# One nanobody, one target: replacements tried in turn

The target is a DUF4864 domain-containing protein from an Acidimicrobiaceae bacterium.

Target sequence: MAPTTNPNETVMCIEPYKTAVHERILTQIASLRDGAYEQAREHASESFKSSVDVAGFREIIESGFPFLAENQSVAFGRCRINDGTATVEVRFGEEPAITLVYFLVQSDNRWWIDGASPAVDGLADKIESS

Starting nanobody, with both chains numbered sequentially as shown: QVQLVESGGGLVQAGGSLRLSCAASGSVLLIYAVGWYRQAPGKERELVAAIRLYGSRTYYADSVKGRFTISRDNAKNTVYLQMNSLKPEDTAVYYCAAKLYNDDYLYWGQGTQVTVSS

Every structure and every change in binding described here was computed, not measured in a laboratory.

## Trial 1: R57Q + Y59K + D104W

The parent, meaning the best design so far, was the starting nanobody. In its second binding loop (CDR2), Arg57 formed salt bridges with the target's Asp114 and Glu128, and Tyr59 lay against the target's Lys126 and Ile127. Asp104, in CDR3, only grazed the target's Pro118, Ala119 and Asp121.

With R57Q + Y59K + D104W made, binding to the target would, by prediction, probably be badly compromised, so the parent was kept. No reliable pose came out, leaving no new contacts to read. Charge may be part of the reason, since neutral glutamine cannot form arginine's salt bridges.

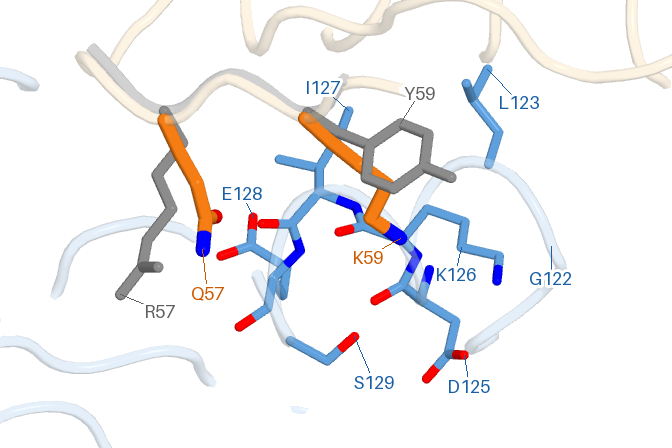
R57Q + Y59K laid onto the parent's pose, near the target's Lys126, Ile127 and Glu128, with old side chains gray, new ones orange and target residues blue. Only one of the repeated predictions is pictured each time, with dashes for its possible hydrogen bonds; a bond that most other predictions lack is treated as absent in the text.

## Trial 2: Y32L + A33P + Y54W

Two of these replacements fell in CDR1. There, Tyr32 packed on the target's Ala124 and hydrogen-bonded to its Glu128, while Ala33 touched the target's Leu123. The third was in CDR2, where Tyr54 nestled among the target's Phe48, Ser51, Val52 and Ile60.

Seemingly, the variant's predicted affinity for the target was much lower than the parent's, and none of the three was carried forward. Its placement on the target was too uncertain to interpret. Proline restricts the backbone, so A33P may have disturbed CDR1, but the trial cannot separate the three effects.

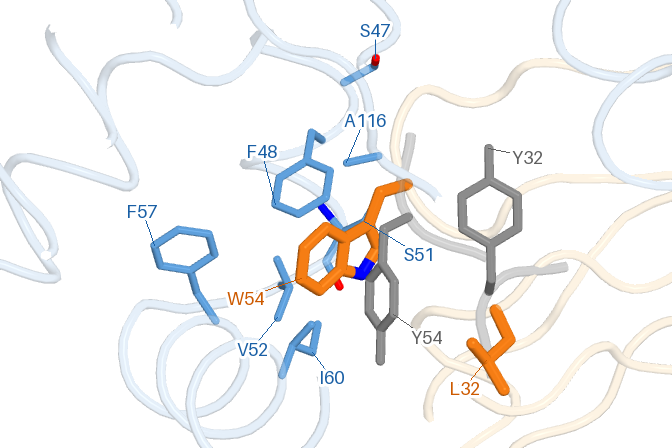
Y54W + Y32L laid onto the parent's pose, near the target's Phe48, Ser51, Val52 and Ile60.

## Trial 3: A50L + R52M + L100T

In CDR2, Ala50 packed on the target's Ile127, and Arg52 formed salt bridges with the target's Asp114 and Glu128. Leu100, in CDR3, had no steady contact with the target.

Owing to A50L + R52M + L100T, the predicted complex strengthened, and this variant became the new parent. The binder settled into a shifted pose. Leu50 now packed on the target's Leu123, and Met52 on its Phe103 and Ile127, while Thr100 still touched nothing steadily. Tyr32 exchanged its bond to the target's Glu128 for one to Asp121. A likely reason is that greasy side chains at 50 and 52 suit the target's nonpolar residues here, even at the cost of Arg52's salt bridges.

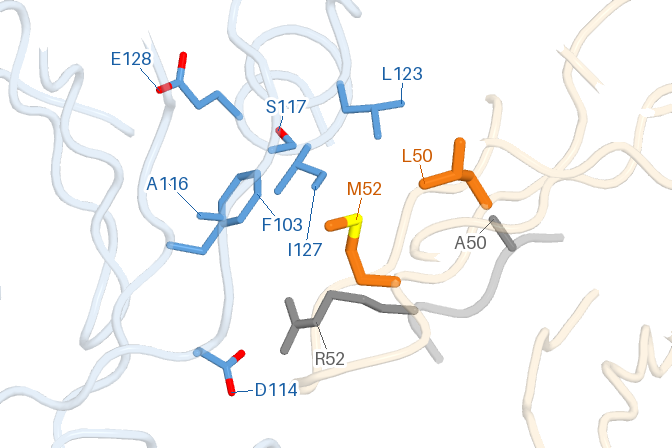
R52M + A50L near the target's Phe103, Leu123 and Ile127.

## Trial 4: L29F + S56Y

Leu29, in CDR1, packed on the target's Gly56 and Glu59. Ser56, in CDR2, held the target's Asp114 with two hydrogen bonds, one from its backbone and one from its side chain.

The effect of L29F + S56Y on binding, judged against the parent, was predicted to be a large reduction, and the parent stayed in place. The model offered no dependable pose. Both new side chains are much bulkier than the old ones, so crowding is a plausible cause, at either position or both.

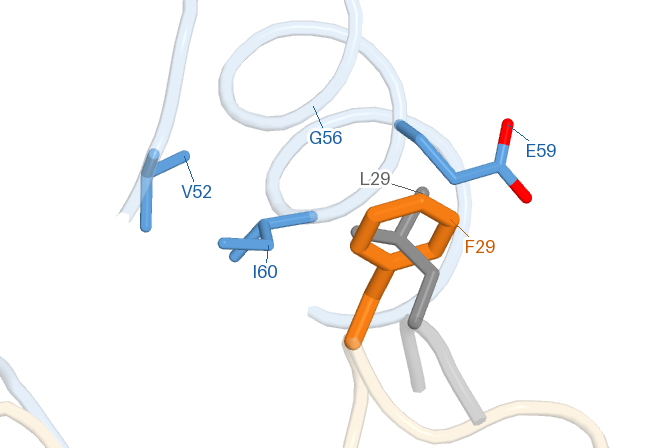
L29F near the target's Val52, Gly56, Glu59 and Ile60.

## Trial 5: L30F + G55A + R57H

Leu30, in CDR1, lightly touched the target's Ser63. In CDR2, Gly55 made a backbone hydrogen bond to the target's Ser47. Arg57 was busier: it packed on the target's Thr85, Phe103 and Ile127, its side chain bonded to the backbone of Ala86 and Leu104, and it kept a salt bridge with Asp114.

Relative to the parent, L30F + G55A + R57H made the nanobody a far poorer predicted binder of the target, and it was set aside. The new contacts could not be resolved. Histidine is shorter than arginine and usually carries less positive charge, so it probably could not replace all those links.

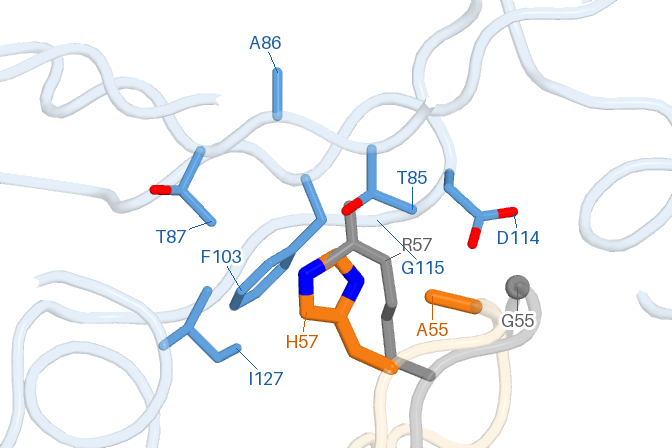
R57H + G55A near the target's Thr85, Phe103, Asp114 and Ile127.

## Trial 6: S56R + Y101D

Ser56 still made its paired hydrogen bonds to the target's Asp114. Tyr101, in CDR3, packed on the target's Ile60 and Phe65.

The thing to know about S56R + Y101D is that it was predicted to weaken the interaction with the target severely, so the parent did not change. Again, the pose was too doubtful to read. Aspartate is small and charged, a poor substitute for an aromatic ring against Ile60 and Phe65, though S56R may also have contributed.

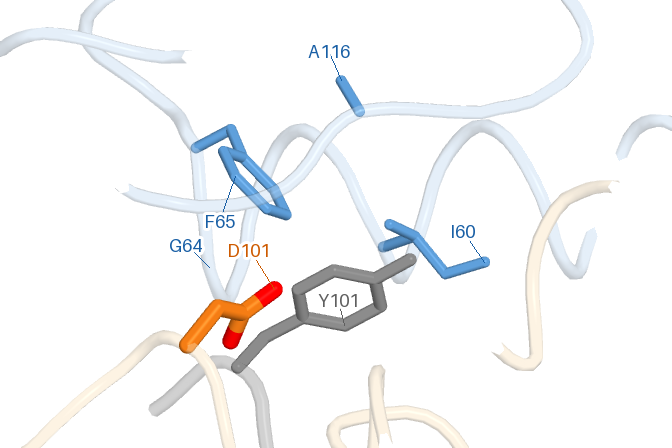
Y101D near the target's Ile60, Gly64 and Phe65.

## Trial 7: S56F + Y59F

This pair sat entirely in CDR2. Ser56 bonded to the target's Asp114, and Tyr59 packed on the target's Lys126 and Ser130.

With S56F + Y59F made, binding would probably be heavily compromised, according to the prediction, and neither replacement was kept. No trustworthy contacts emerged. Phenylalanine at 56 is large and cannot hydrogen-bond through its side chain. Y59F changes less, removing only a hydroxyl, but its share of the loss is unknown.

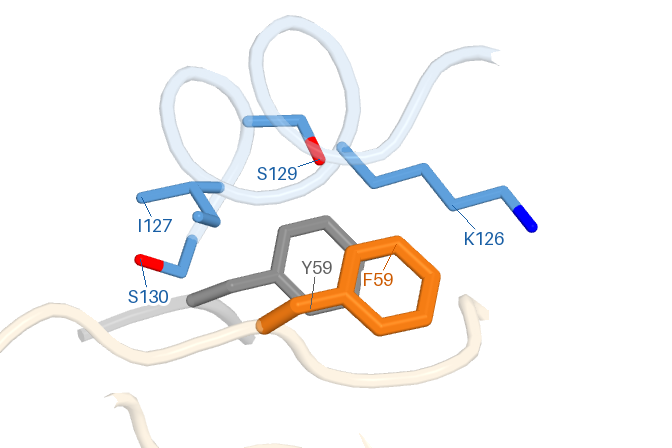
Y59F near the target's Lys126, Ile127 and Ser130.

## Trial 8: L53F + Y59D

Leu53, in CDR2, just brushed the target's Ser51. Tyr59 was in its usual place against the target's Lys126 and Ser130.

Seemingly, this variant's predicted affinity for the target was far lower than that of the parent, which was retained. Its pose could not be trusted. Aspartate's charge might have been expected to suit the target's Lys126, so the loss of tyrosine's broad aromatic surface may have mattered more, unless L53F was responsible.

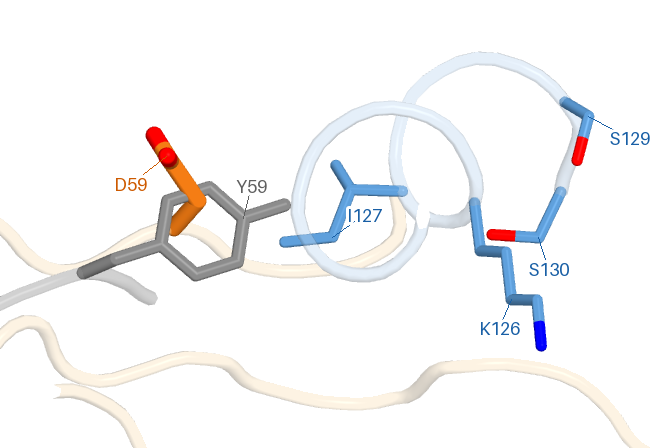
Y59D near the target's Lys126, Ile127 and Ser130.

## Trial 9: S56T + L106D

Ser56 made its backbone and side-chain hydrogen bonds to the target's Asp114. Leu106, in CDR3, had no steady contact with the target.

Owing to S56T + L106D, the predicted complex stayed about as intact as before. With no gain to carry forward, the parent stood. Thr56 kept both bonds to the target's Asp114, and Asp106 remained clear of the target. Threonine is small and keeps a hydroxyl, which probably explains why it was tolerated.

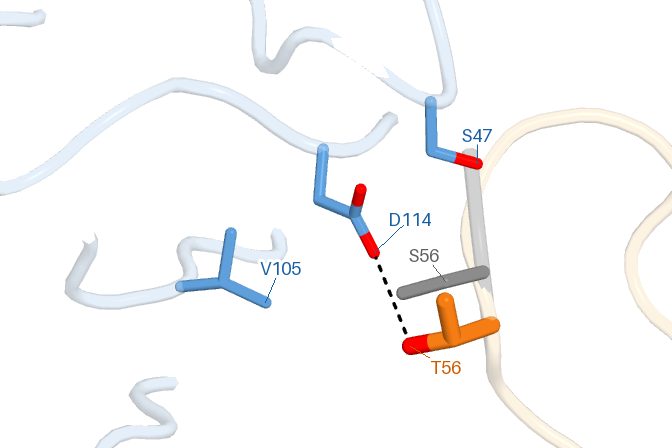
S56T near the target's Ser47, Val105 and Asp114.

## Trial 10: Y32M + D104N

In the shifted pose, Tyr32 packed on the target's Ser117, Pro118 and Leu123 and hydrogen-bonded to its Asp121. Asp104 no longer had a steady contact with the target.

The effect of Y32M + D104N on binding, judged against the parent, was a predicted improvement, and both replacements were carried forward. Met32 kept its packing on the target's Ser117 and Pro118 but lost the rest, and Asn104 made no steady contact. The contacts alone therefore do not explain the gain, nor show which replacement supplied it.

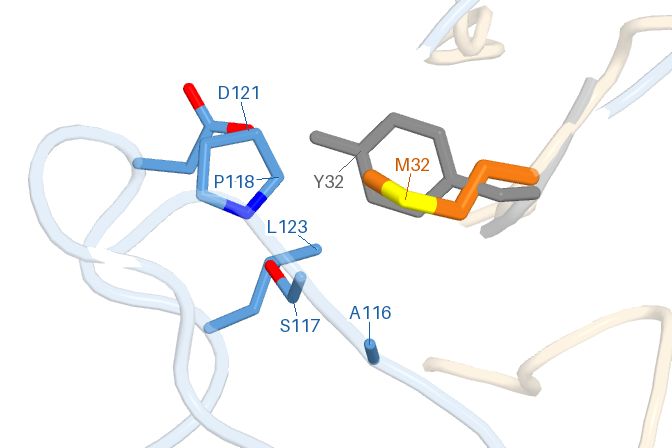
Y32M near the target's Ser117, Pro118, Asp121 and Leu123.

## Trial 11: L53T + N102S

Leu53 still barely reached the target's Ser51. Asn102, in CDR3, packed on the target's Ser63.

Relative to the parent, L53T + N102S made the nanobody a better predicted binder of the target, and it became the new parent. Thr53 made the same faint contact as leucine had, and Ser102 touched the target's Ser63 more lightly than asparagine. Nothing in these contacts accounts for the gain.

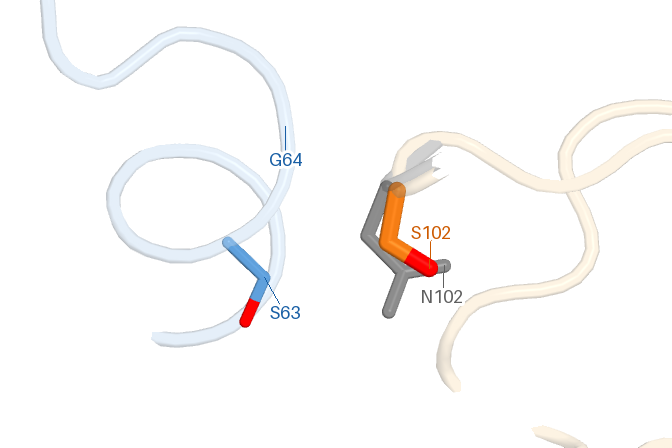
N102S near the target's Ser63 and Gly64.

## Trial 12: S56Y + Y101V

Ser56 held the target's Asp114 as before, and Tyr101 packed on the target's Ile60 and Phe65.

The thing to know about S56Y + Y101V is that it was predicted to weaken the interaction with the target greatly, so the parent was left as it was. No pose was clear enough to inspect. Valine is nonpolar but much smaller than tyrosine, so it would probably cover less of Ile60 and Phe65. Bulky Tyr56 may equally be to blame.

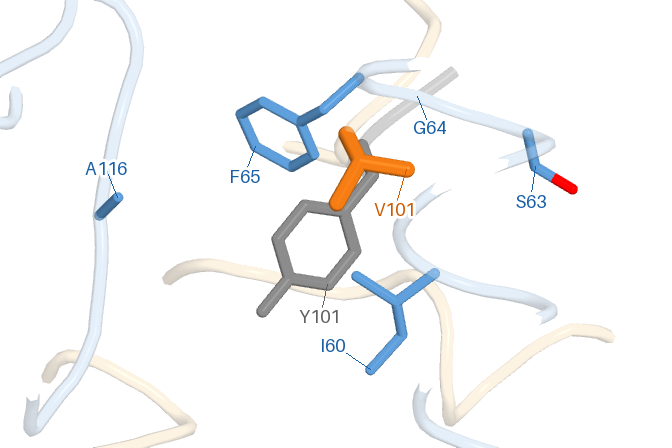
Y101V near the target's Ile60, Gly64 and Phe65.

## Trial 13: L50A + S56T + K99I

Leu50 lightly touched the target's Leu123, Ser56 bonded to the target's Asp114, and Lys99, in CDR3, formed a salt bridge with the target's Asp121.

With L50A + S56T + K99I made, binding would probably be strongly compromised, by prediction, and the parent was retained. This time the contacts were visible. Thr56 kept its bonds to the target's Asp114, and Ala50 still grazed Leu123. Ile99 lost the salt bridge, and the unaltered Arg57 lost its own with Asp114. Missing charge pairs are a likely reason for the drop.

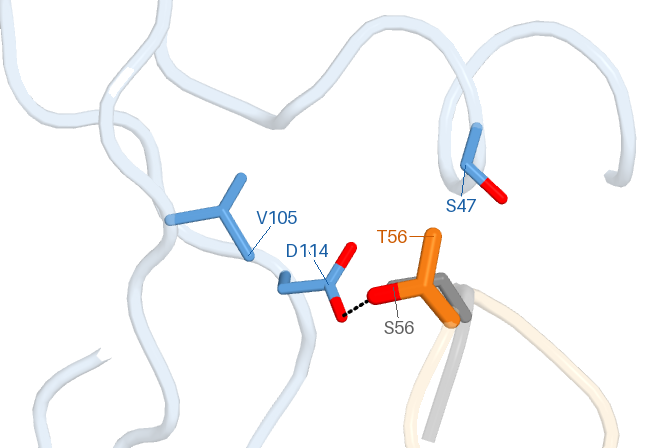
S56T near the target's Ser47, Val105 and Asp114.

## Trial 14: L29Y + G55S

Leu29 packed on the target's Gly56, Glu59 and Ile60. Gly55 lay in light contact with the target's Ser47, Phe48, Ser51 and Asp114.

Seemingly, the variant's predicted affinity for the target was much lower than the parent's, and the parent remained. No reliable pose was found. Both replacements add bulk where the binder meets the target, so crowding is again plausible, without showing which one mattered.

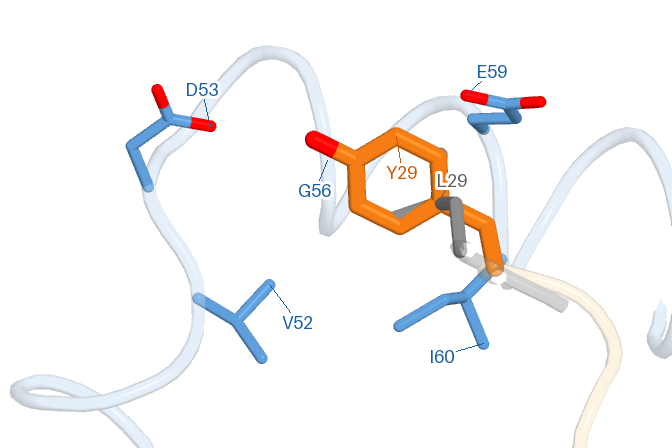
L29Y near the target's Val52, Gly56, Glu59 and Ile60.

## Trial 15: R57F + Y101F

Arg57 packed on the target's Thr85, Phe103 and Ile127, bonded through its side chain to the backbone of Leu104, and formed a salt bridge with Asp114. Tyr101 packed on the target's Ile60 and Phe65.

Owing to R57F + Y101F, the predicted complex weakened, and the parent was kept. Phe57 still packed well, reaching the target's Val105 and Asp114 too, and Phe101 kept both of its partners. What disappeared was Arg57's salt bridge and hydrogen bond, the likeliest reason for the loss.

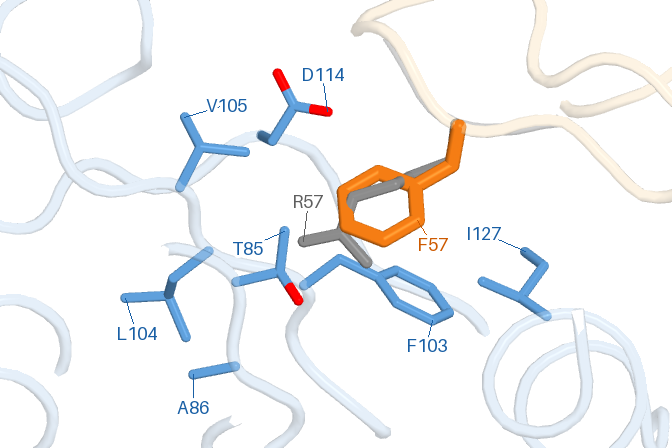
R57F near the target's Phe103, Leu104, Asp114 and Ile127.

## The best design

The best design was the variant from trial 11, carrying A50L + R52M + L100T, Y32M + D104N and L53T + N102S. It was predicted to bind far better than the starting nanobody.

Final sequence: QVQLVESGGGLVQAGGSLRLSCAASGSVLLIMAVGWYRQAPGKERELVALIMTYGSRTYYADSVKGRFTISRDNAKNTVYLQMNSLKPEDTAVYYCAAKTYSDNYLYWGQGTQVTVSS

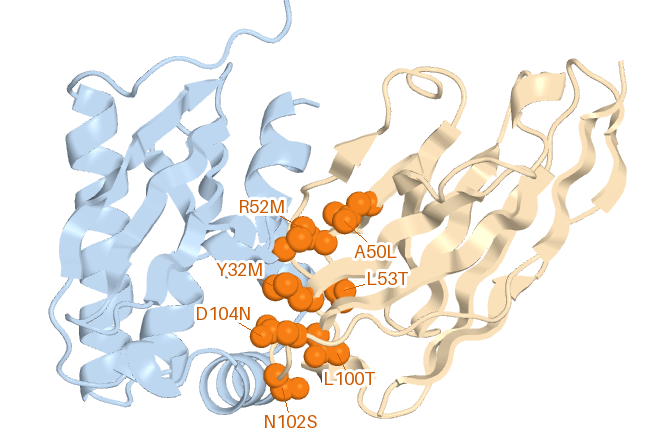
The whole final complex, with the target pale blue, the binder pale orange and the side chains that differ from the start shown as orange spheres.

## What this target wants from a binder

The predictions favor a mostly greasy interface pinned by a few polar links. Binder positions 29 and 30 carry leucines against the target's Ile60 and its neighbors, and aromatic replacements there appeared only in variants that fared badly. Tyr54 and Tyr101 cover the same region. At 101, aspartate and valine came with large predicted losses, while phenylalanine kept the packing in a variant that lost less. At 52, methionine suits the target's Ile127, and at 32 it suits Ser117 and Pro118.

The polar links need matching chemistry. Arg57 is best left alone: glutamine, histidine and phenylalanine all came with predicted losses, though never tested by themselves. Lys99 pairs with the target's Asp121, and its one replacement, also made in company, fared badly. Position 56 seems to want a small side chain with a hydroxyl beside the target's Asp114. Threonine kept those bonds both times, whereas arginine, phenylalanine and tyrosine appeared only in failing variants.

The predictions also favor keeping Gly55 and Tyr59, since every variant that altered either one fared far worse. Above all, they advise against bulk at 55 and 56, and against giving up the charge at 57. Because replacements were always made together, each of these lessons is a strong hint rather than an isolated result.